# Nanobody substitutions at an interface with glutathione gamma-glutamylcysteinyltransferase

The target was glutathione gamma-glutamylcysteinyltransferase from Hyphomicrobiales.

Target sequence: MLRGTAFRPWFGVLVNGLTLDELADVVRTRFERPVHVVRDLSLPAFREAMKRSNDPGRRMIVNFHRGPLFGRGAGHFSPILGYLPNEDFVFVGDVNDHDRPFLVGSKRLWRTVTTIDGASGKGRGLLIVETTPRRDNPG

Starting nanobody, numbered sequentially: QVQLQESGGGLVQPGGSLRLSCAASGFTFSLYTMRWYRQAPGEEREFVAFILPGDGIINYADSVKGRFTISRDNGKNTLYLQMNSLKPEDTAVYFCVAESGYGRTSWGQGTQVTVSS

The two are predicted to dock like this:
Amino acid sequence: MLRGTAFRPWFGVLVNGLTLDELADVVRTRFERPVHVVRDLSLPAFREAMKRSNDPGRRMIVNFHRGPLFGRGAGHFSPILGYLPNEDFVFVGDVNDHDRPFLVGSKRLWRTVTTIDGASGKGRGLLIVETTPRRDNPG
Amino acid sequence: QVQLQESGGGLVQPGGSLRLSCAASGFTFSLYTMRWYRQAPGEEREFVAFILPGDGIINYADSVKGRFTISRDNGKNTLYLQMNSLKPEDTAVYFCVAESGYGRTSWGQGTQVTVSS
Repeated sequence: MLRGTAFRPWFGVLVNGLTLDELADVVRTRFERPVHVVRDLSLPAFREAMKRSNDPGRRMIVNFHRGPLFGRGAGHFSPILGYLPNEDFVFVGDVNDHDRPFLVGSKRLWRTVTTIDGASGKGRGLLIVETTPRRDNPG
Repeated sequence: QVQLQESGGGLVQPGGSLRLSCAASGFTFSLYTMRWYRQAPGEEREFVAFILPGDGIINYADSVKGRFTISRDNGKNTLYLQMNSLKPEDTAVYFCVAESGYGRTSWGQGTQVTVSS
């Protein structure tokens, strides 16, 4: 099976055909959490965002073009599961029941994120979802 | 209600510096993405820089990178833009912009920066 039709993120939302802004609104409404839409990051800023994806009070969804990574496909949404700073690899989840999570160099992923989404006329990018408070409040 | 008040604009010679401030009130400043935009006469608004909440990811337009520095002081509810090595093409009205995590965007009134010999 080379294709799936459903997105199964930790949000439980079907996201095929959405723009970055539309998905942000879906996440805000469904989970009642703040969502920051982030576009046009420089490579250093993108790497900083990937480091921040390891923070416990934060979740990220990446909007990227699959073509440069896999030789085919189009725009896609995936959760960022984490970042390996020593190796500079991003751990990308899968939005498809038939595909698996993968590791990719931050620069390779960044190139796919800085592409234009034809549906919106705007760049692809990240959604940064503020979730639970960090554990640094022991009191 | 969100209130944003820019200050620090003025007339400066090429190569000079200015520091813009944006005093914010009516919202939890530390939770908002803060941005600077600018608009020259007859032009569309142009992105300058942003800083995300927290220890915030920062990004700049290519035209200002290396010359401008965005920062925020969450204790004073103030956003800053340090502008160095100013050029005539930096002449514009500069706007402070606050963006909530819920899709709401608020704009200040703007402050004029004029770079002229």

All structures and outcomes are model predictions, and none was measured experimentally.

## CDR3 and CDR1

For the binder carrying Y102W in CDR3, predicted association with the target was strongly favored over the starting design. Tyrosine had packed against the target's loop residues R33 and P34, and tryptophan extended this to R28 and E32. The larger ring probably covered more of the proline and the aliphatic stems of the charged side chains. Y102W was carried forward.

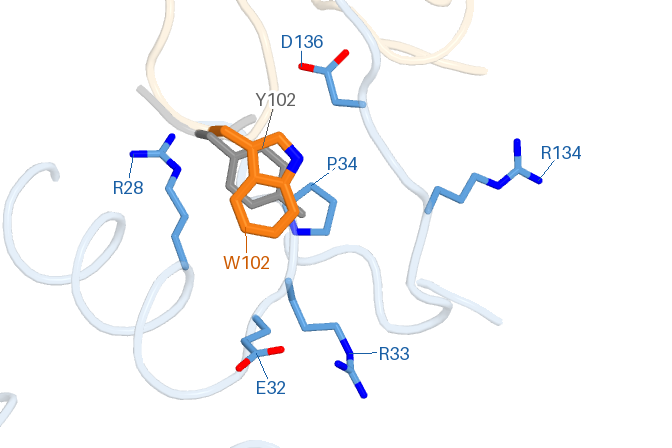
Y102W beside target R28, E32, R33 and P34, with the old side chain gray, the new one orange and target residues blue. These views use one predicted model apiece and draw its polar contacts as dashes; only those that persist from model to model count as bonds in the text.

The variant with T28L in CDR1 was a weaker predicted hit than the best design so far. Threonine had made no persistent contact, whereas leucine lay against the target's D136. A hydrophobic group may be a poor partner for that carboxylate, and T28 was retained.

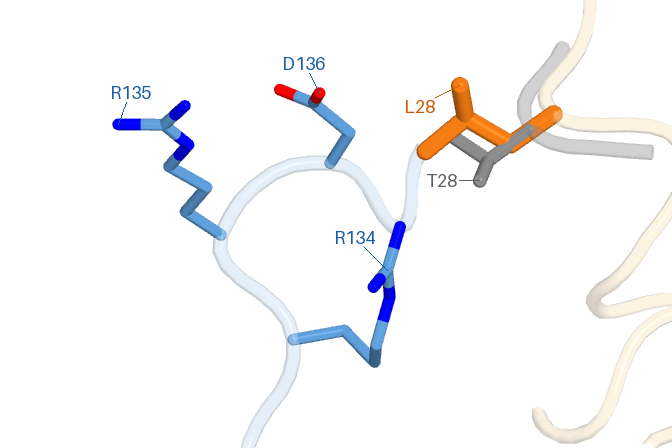
T28L near target R134, R135 and D136.

Bearing G101L in CDR3, the binder was predicted to bind much less strongly. The glycine backbone had hydrogen-bonded to the target's R28 and to the backbone of V35, on a strand. With leucine, no reliable binding mode emerged, suggesting that this close approach left little room for a side chain. G101 was kept.

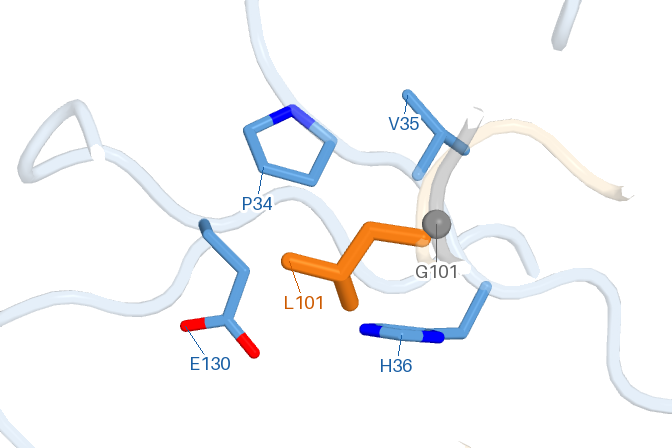
G101L overlaid on the earlier pose, near target P34, V35 and H36.

## CDR2

With G56D, modelled association was favored over the best design so far. Glycine had lacked a stable contact, while aspartate packed against the target's R52 and formed a salt bridge with its R58. This pairing apparently outweighed both the nearby negative charge of target D55 and the loss of a backbone hydrogen bond from the binder's own D55 to target R52. G56D was carried forward.

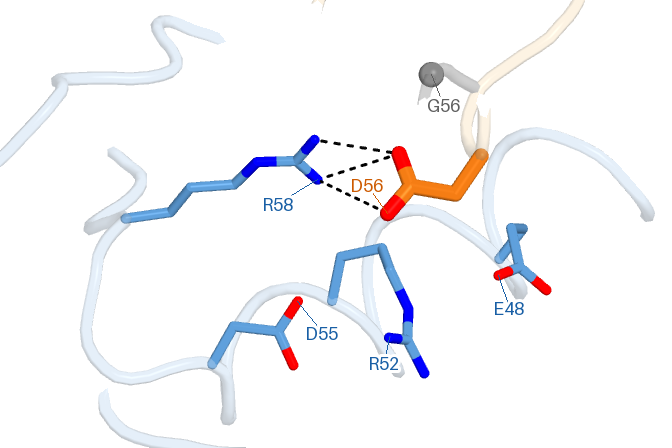
G56D among target E48, R52, D55 and R58.

G54A gave a weaker predicted hit and was discarded. Glycine and alanine both only grazed the target's R58, so the contacts did not explain the decline.

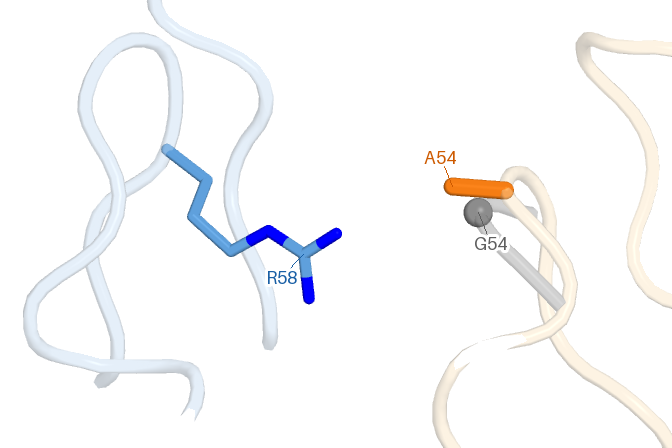
G54A beside target R58.

## CDR1 and CDR3 side chains

Bearing T28V, the binder was predicted to bind with about unchanged strength. In the best design so far, the T28 backbone hydrogen-bonded to the target's D136, whereas valine made no lasting contact. That bond therefore seemed to contribute little, and a residue of threonine's size was tolerated better than leucine had been. T28 stayed.

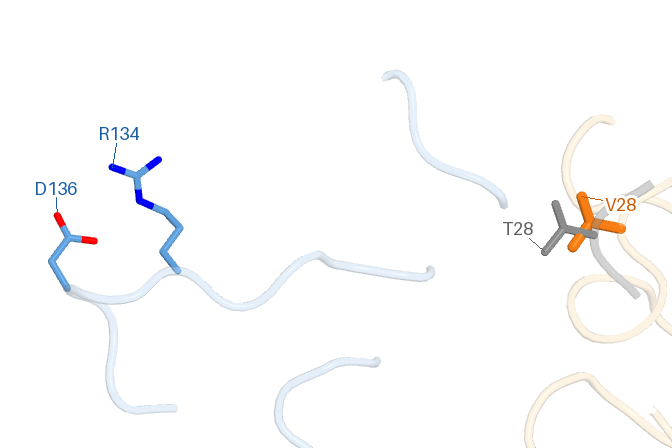
T28V near target R134 and D136.

For the binder carrying F27L in CDR1 and G103F in CDR3, computed association was strongly disfavored. F27 had only brushed the target's D136 and P138, and G103 its R28, yet the variant could not be placed with confidence. Either substitution might have disturbed loop shape, but their effects were not separated, and neither was kept.

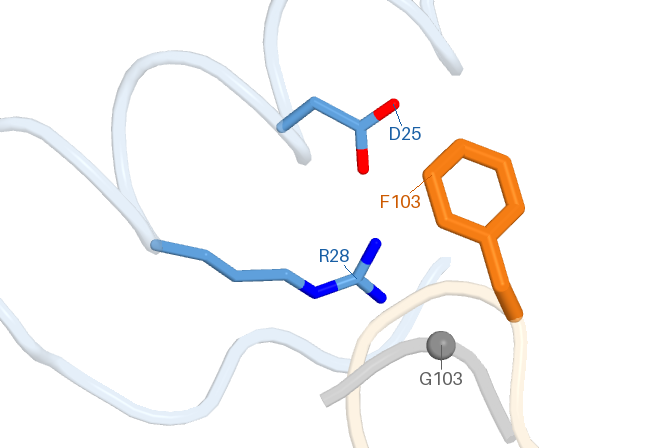
G103F overlaid on the earlier pose, near target D25 and R28.

W102A yielded a much weaker predicted hit and was rejected. Tryptophan had rested against the target's R28, E32, R33, P34 and R135, whereas alanine scarcely reached R28. Binder L31 also lost its packing on target R134, and a new salt bridge from binder D56 to target R52 did not compensate. The result supported a need for a broad side chain at position 102.

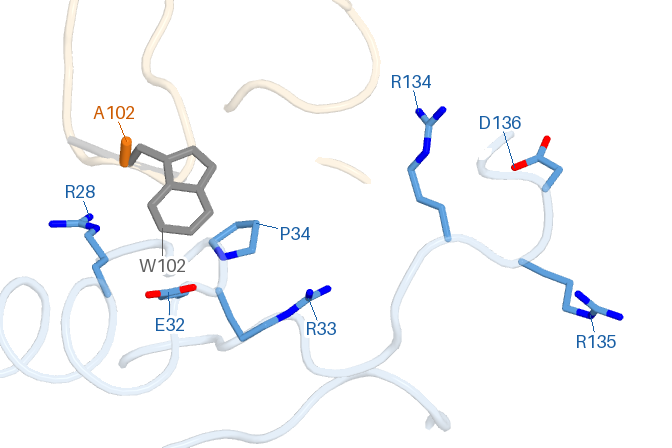
W102A beside target R28, E32, R33, P34 and R135.

## CDR2 and CDR1 around the target strands

Bearing L52I and G54W in CDR2, the binder was predicted to bind more strongly than the best design so far. Leucine had packed on the target's V38, while isoleucine only skimmed V38, R58 and I128. Tryptophan, replacing a glycine that hardly met R58, lay against the target's strand residues H36, R58, I128 and E130. Its ring plausibly covered a surface that alanine had been too short to reach, although neither substitution was tried alone. Both were carried forward.

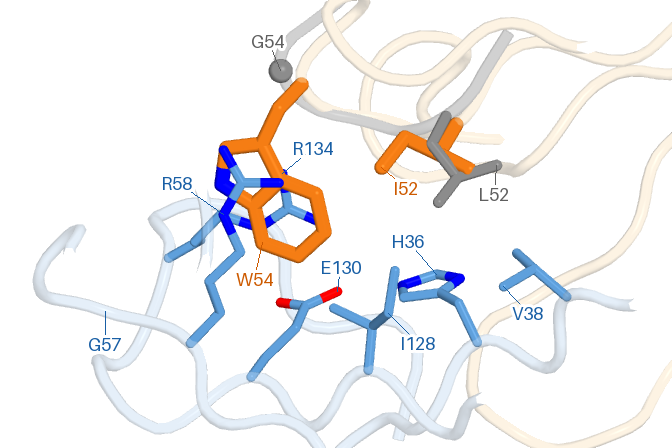
L52I and G54W near target H36, V38, R58, I128 and E130.

With P53N in CDR2, predicted association was strongly disfavored. Proline had packed on the target's H36, but asparagine found no steady partner. The binder's D55 gained a backbone hydrogen bond to target R52 and a salt bridge with R58, while approaching the like-charged target D55. Binder D56 meanwhile drew away from target R52 and D55, and binder T28 from D136. These shifts suggested that proline also organized the loop, and it was retained.

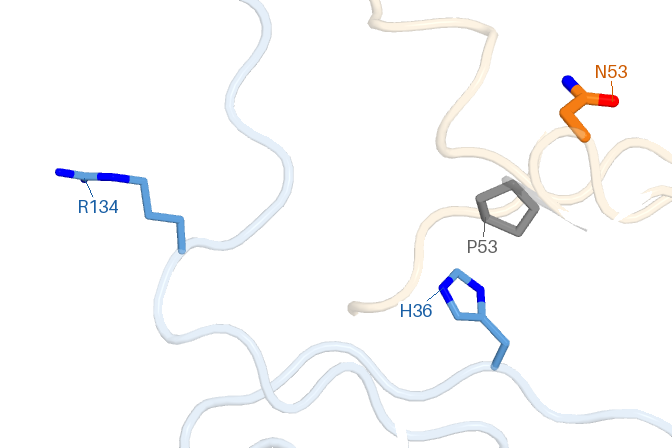
P53N near target H36 and R134.

The variant combining L31Y in CDR1 with P53V was a weaker predicted hit. Tyrosine preserved leucine's packing on the target's R134 and added a backbone hydrogen bond to it, but valine lost proline's contact with H36. Binder I52 gained packing on target V38, and binder D55 formed a salt bridge with R58. Binder D56 moved away from target R52 and D55, and binder R35 lost its hydrogen bond to the V37 backbone. The rearrangement resembled that with P53N, though it could not be assigned to valine alone. Neither substitution was kept.

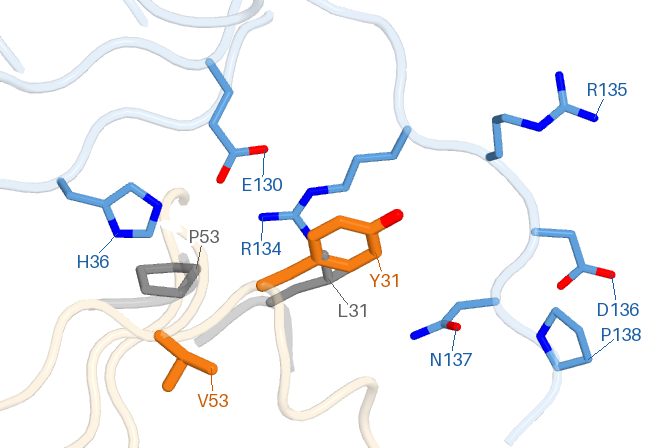
L31Y and P53V near target H36, R134 and D136.

Bearing L31K, the binder had roughly unchanged predicted affinity. Lysine gave up leucine's packing on the target's R134 and made only glancing contact with H36, implying that the packing was dispensable. The best design so far kept L31.

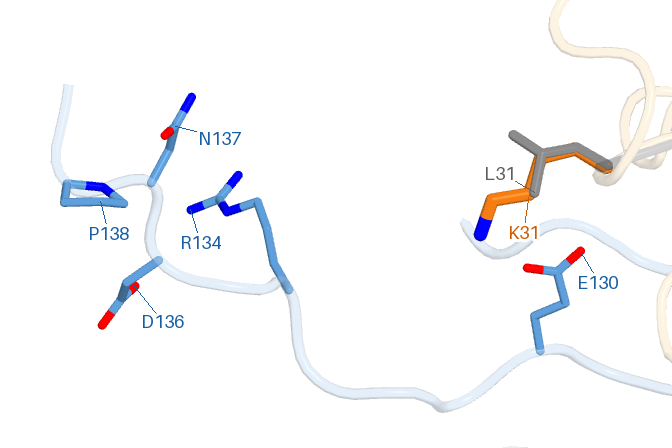
L31K near target E130, R134 and D136.

## CDR3 and CDR2 contacts

For the binder carrying S100H and W102M in CDR3, modelled association was strongly disfavored. Serine had lightly touched the target's R28, V35 and H36, and tryptophan had covered R28 and the E32–P34 loop. The variant had no dependable placement and was dropped. Losing the aromatic surface was a plausible cause, but histidine could also have contributed.

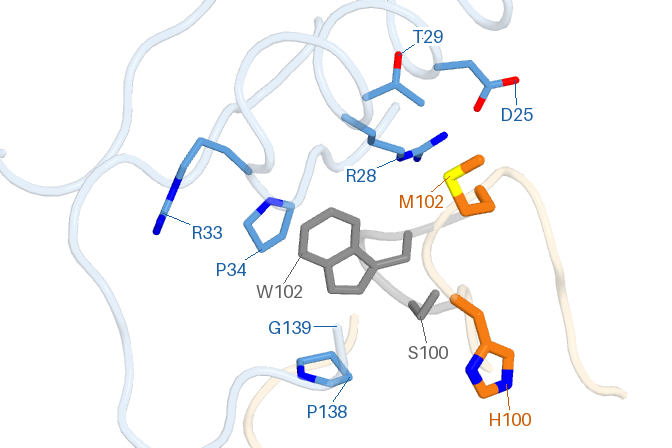
S100H and W102M overlaid on the earlier pose, near target R28, R33 and P34.

S100A alone gave a much weaker predicted hit, with no well-defined complex. Serine's marginal contacts with the target did not account for so large an effect. Its hydroxyl may instead have supported the CDR3 conformation, and S100 was retained.

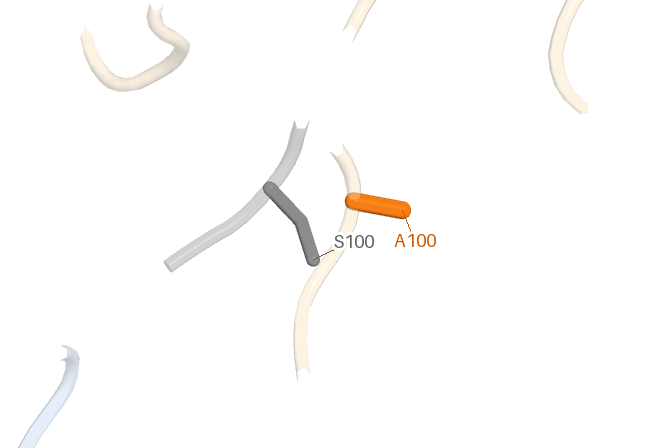
S100A overlaid on the earlier pose, with no target residue close enough to be drawn.

Bearing G101Y, the binder was predicted to bind far less strongly. Glycine's backbone hydrogen bonds to target R28 and V35 gave way to an uncertain binding mode. As with leucine, bulk probably obstructed the approach to the strand, and the variant was discarded.

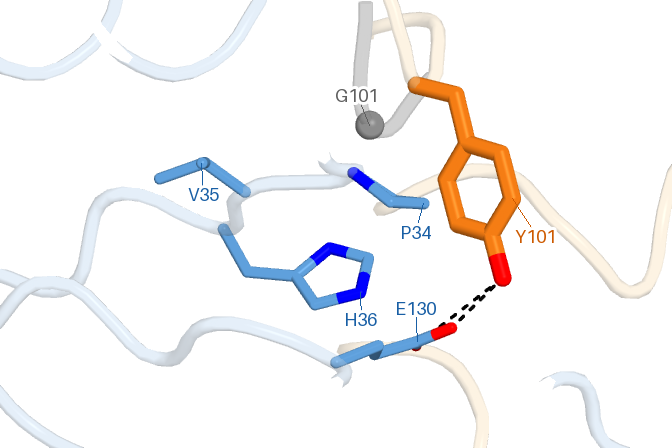
G101Y near target P34, V35 and H36.

With I57N in CDR2, computed association was strongly disfavored, and no convincing complex formed. Isoleucine had packed against A49 and R52 on a target helix. A polar amide was presumably ill suited to the alanine methyl and arginine stem, so I57 stayed.

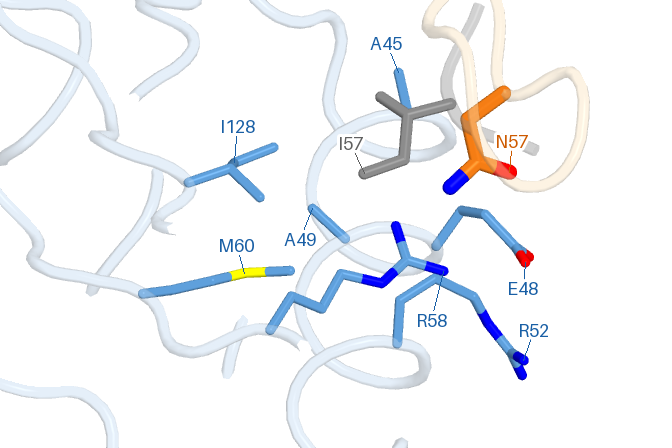
I57N overlaid on the earlier pose, near target A49, R52 and R58.

The binder with P53T and G101A was a much weaker predicted hit and could not be positioned reliably. The substitutions replaced both the proline against target H36 and the glycine bonded to R28 and V35. Each position had been sensitive on its own, so either could have been responsible. Neither substitution was kept.

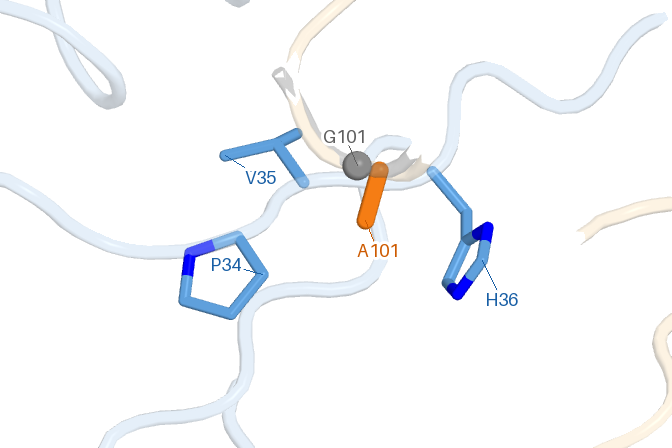
G101A near target P34, V35 and H36.

Bearing D56G and G101S, the binder was predicted to bind much less strongly, again without a trustworthy placement. The variant removed the aspartate that met target R52 and R58, and added a side chain where glycine had bonded to R28 and V35. Earlier designs had adopted a defined binding mode with G56, which pointed toward serine without isolating it. Both substitutions were rejected.

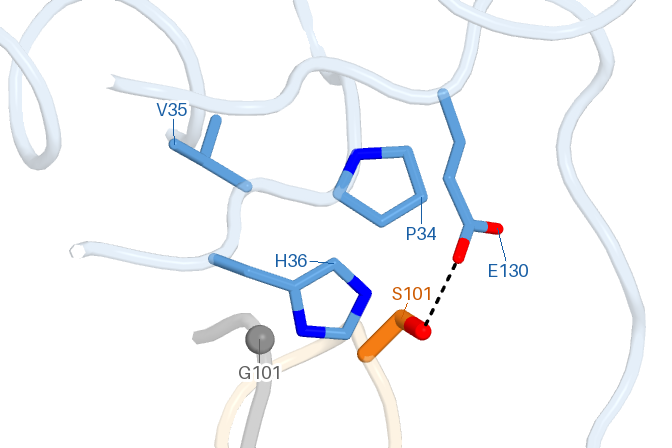
G101S near target P34, V35 and H36.

## The interface as a whole

The best design overall carried L52I, G54W, G56D and Y102W. Its predicted binding was far stronger than that of the starting design, and its interface was modelled with confidence.

Final sequence: QVQLQESGGGLVQPGGSLRLSCAASGFTFSLYTMRWYRQAPGEEREFVAFIIPWDDIINYADSVKGRFTISRDNGKNTLYLQMNSLKPEDTAVYFCVAESGWGRTSWGQGTQVTVSS

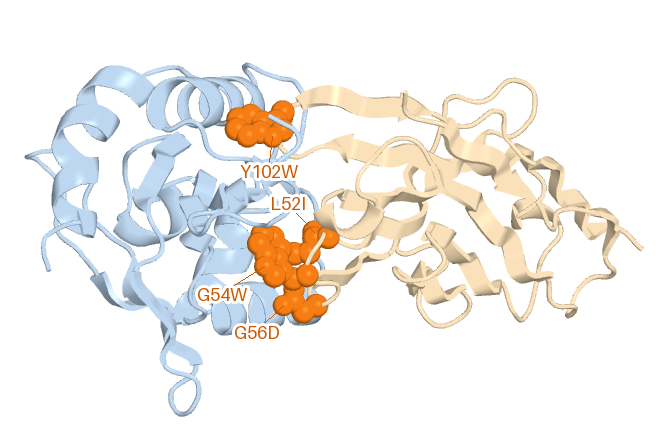
The final complex, with the target pale blue, the binder pale orange and side chains that differ from the start as orange spheres.

In CDR3, the predictions favored a large aromatic residue at position 102 over the target's R28 and E32–P34 loop, glycine at 101 for backbone pairing with V35, and serine at 100. In CDR2, they favored proline at 53 against target H36, an acidic residue at 56 near R58, and a hydrophobic residue at 57 against A49 and R52. Tryptophan at 54, across the target strands, was favored in combination with I52.

Other binder contacts were present at the end but never varied: T33 hydrogen-bonded to target H36, R35 to the V37 backbone, and N59 to the D40 and S42 backbones, while F50 packed on V38 and L41. Binder positions 28 and 31 tolerated valine and lysine, respectively, without gain.

The predictions argued against leucine at binder position 28, alanine at 54 or 100, and the F27L–G103F pair. They also disfavored replacing P53, making position 57 polar, shrinking W102 or adding bulk at G101.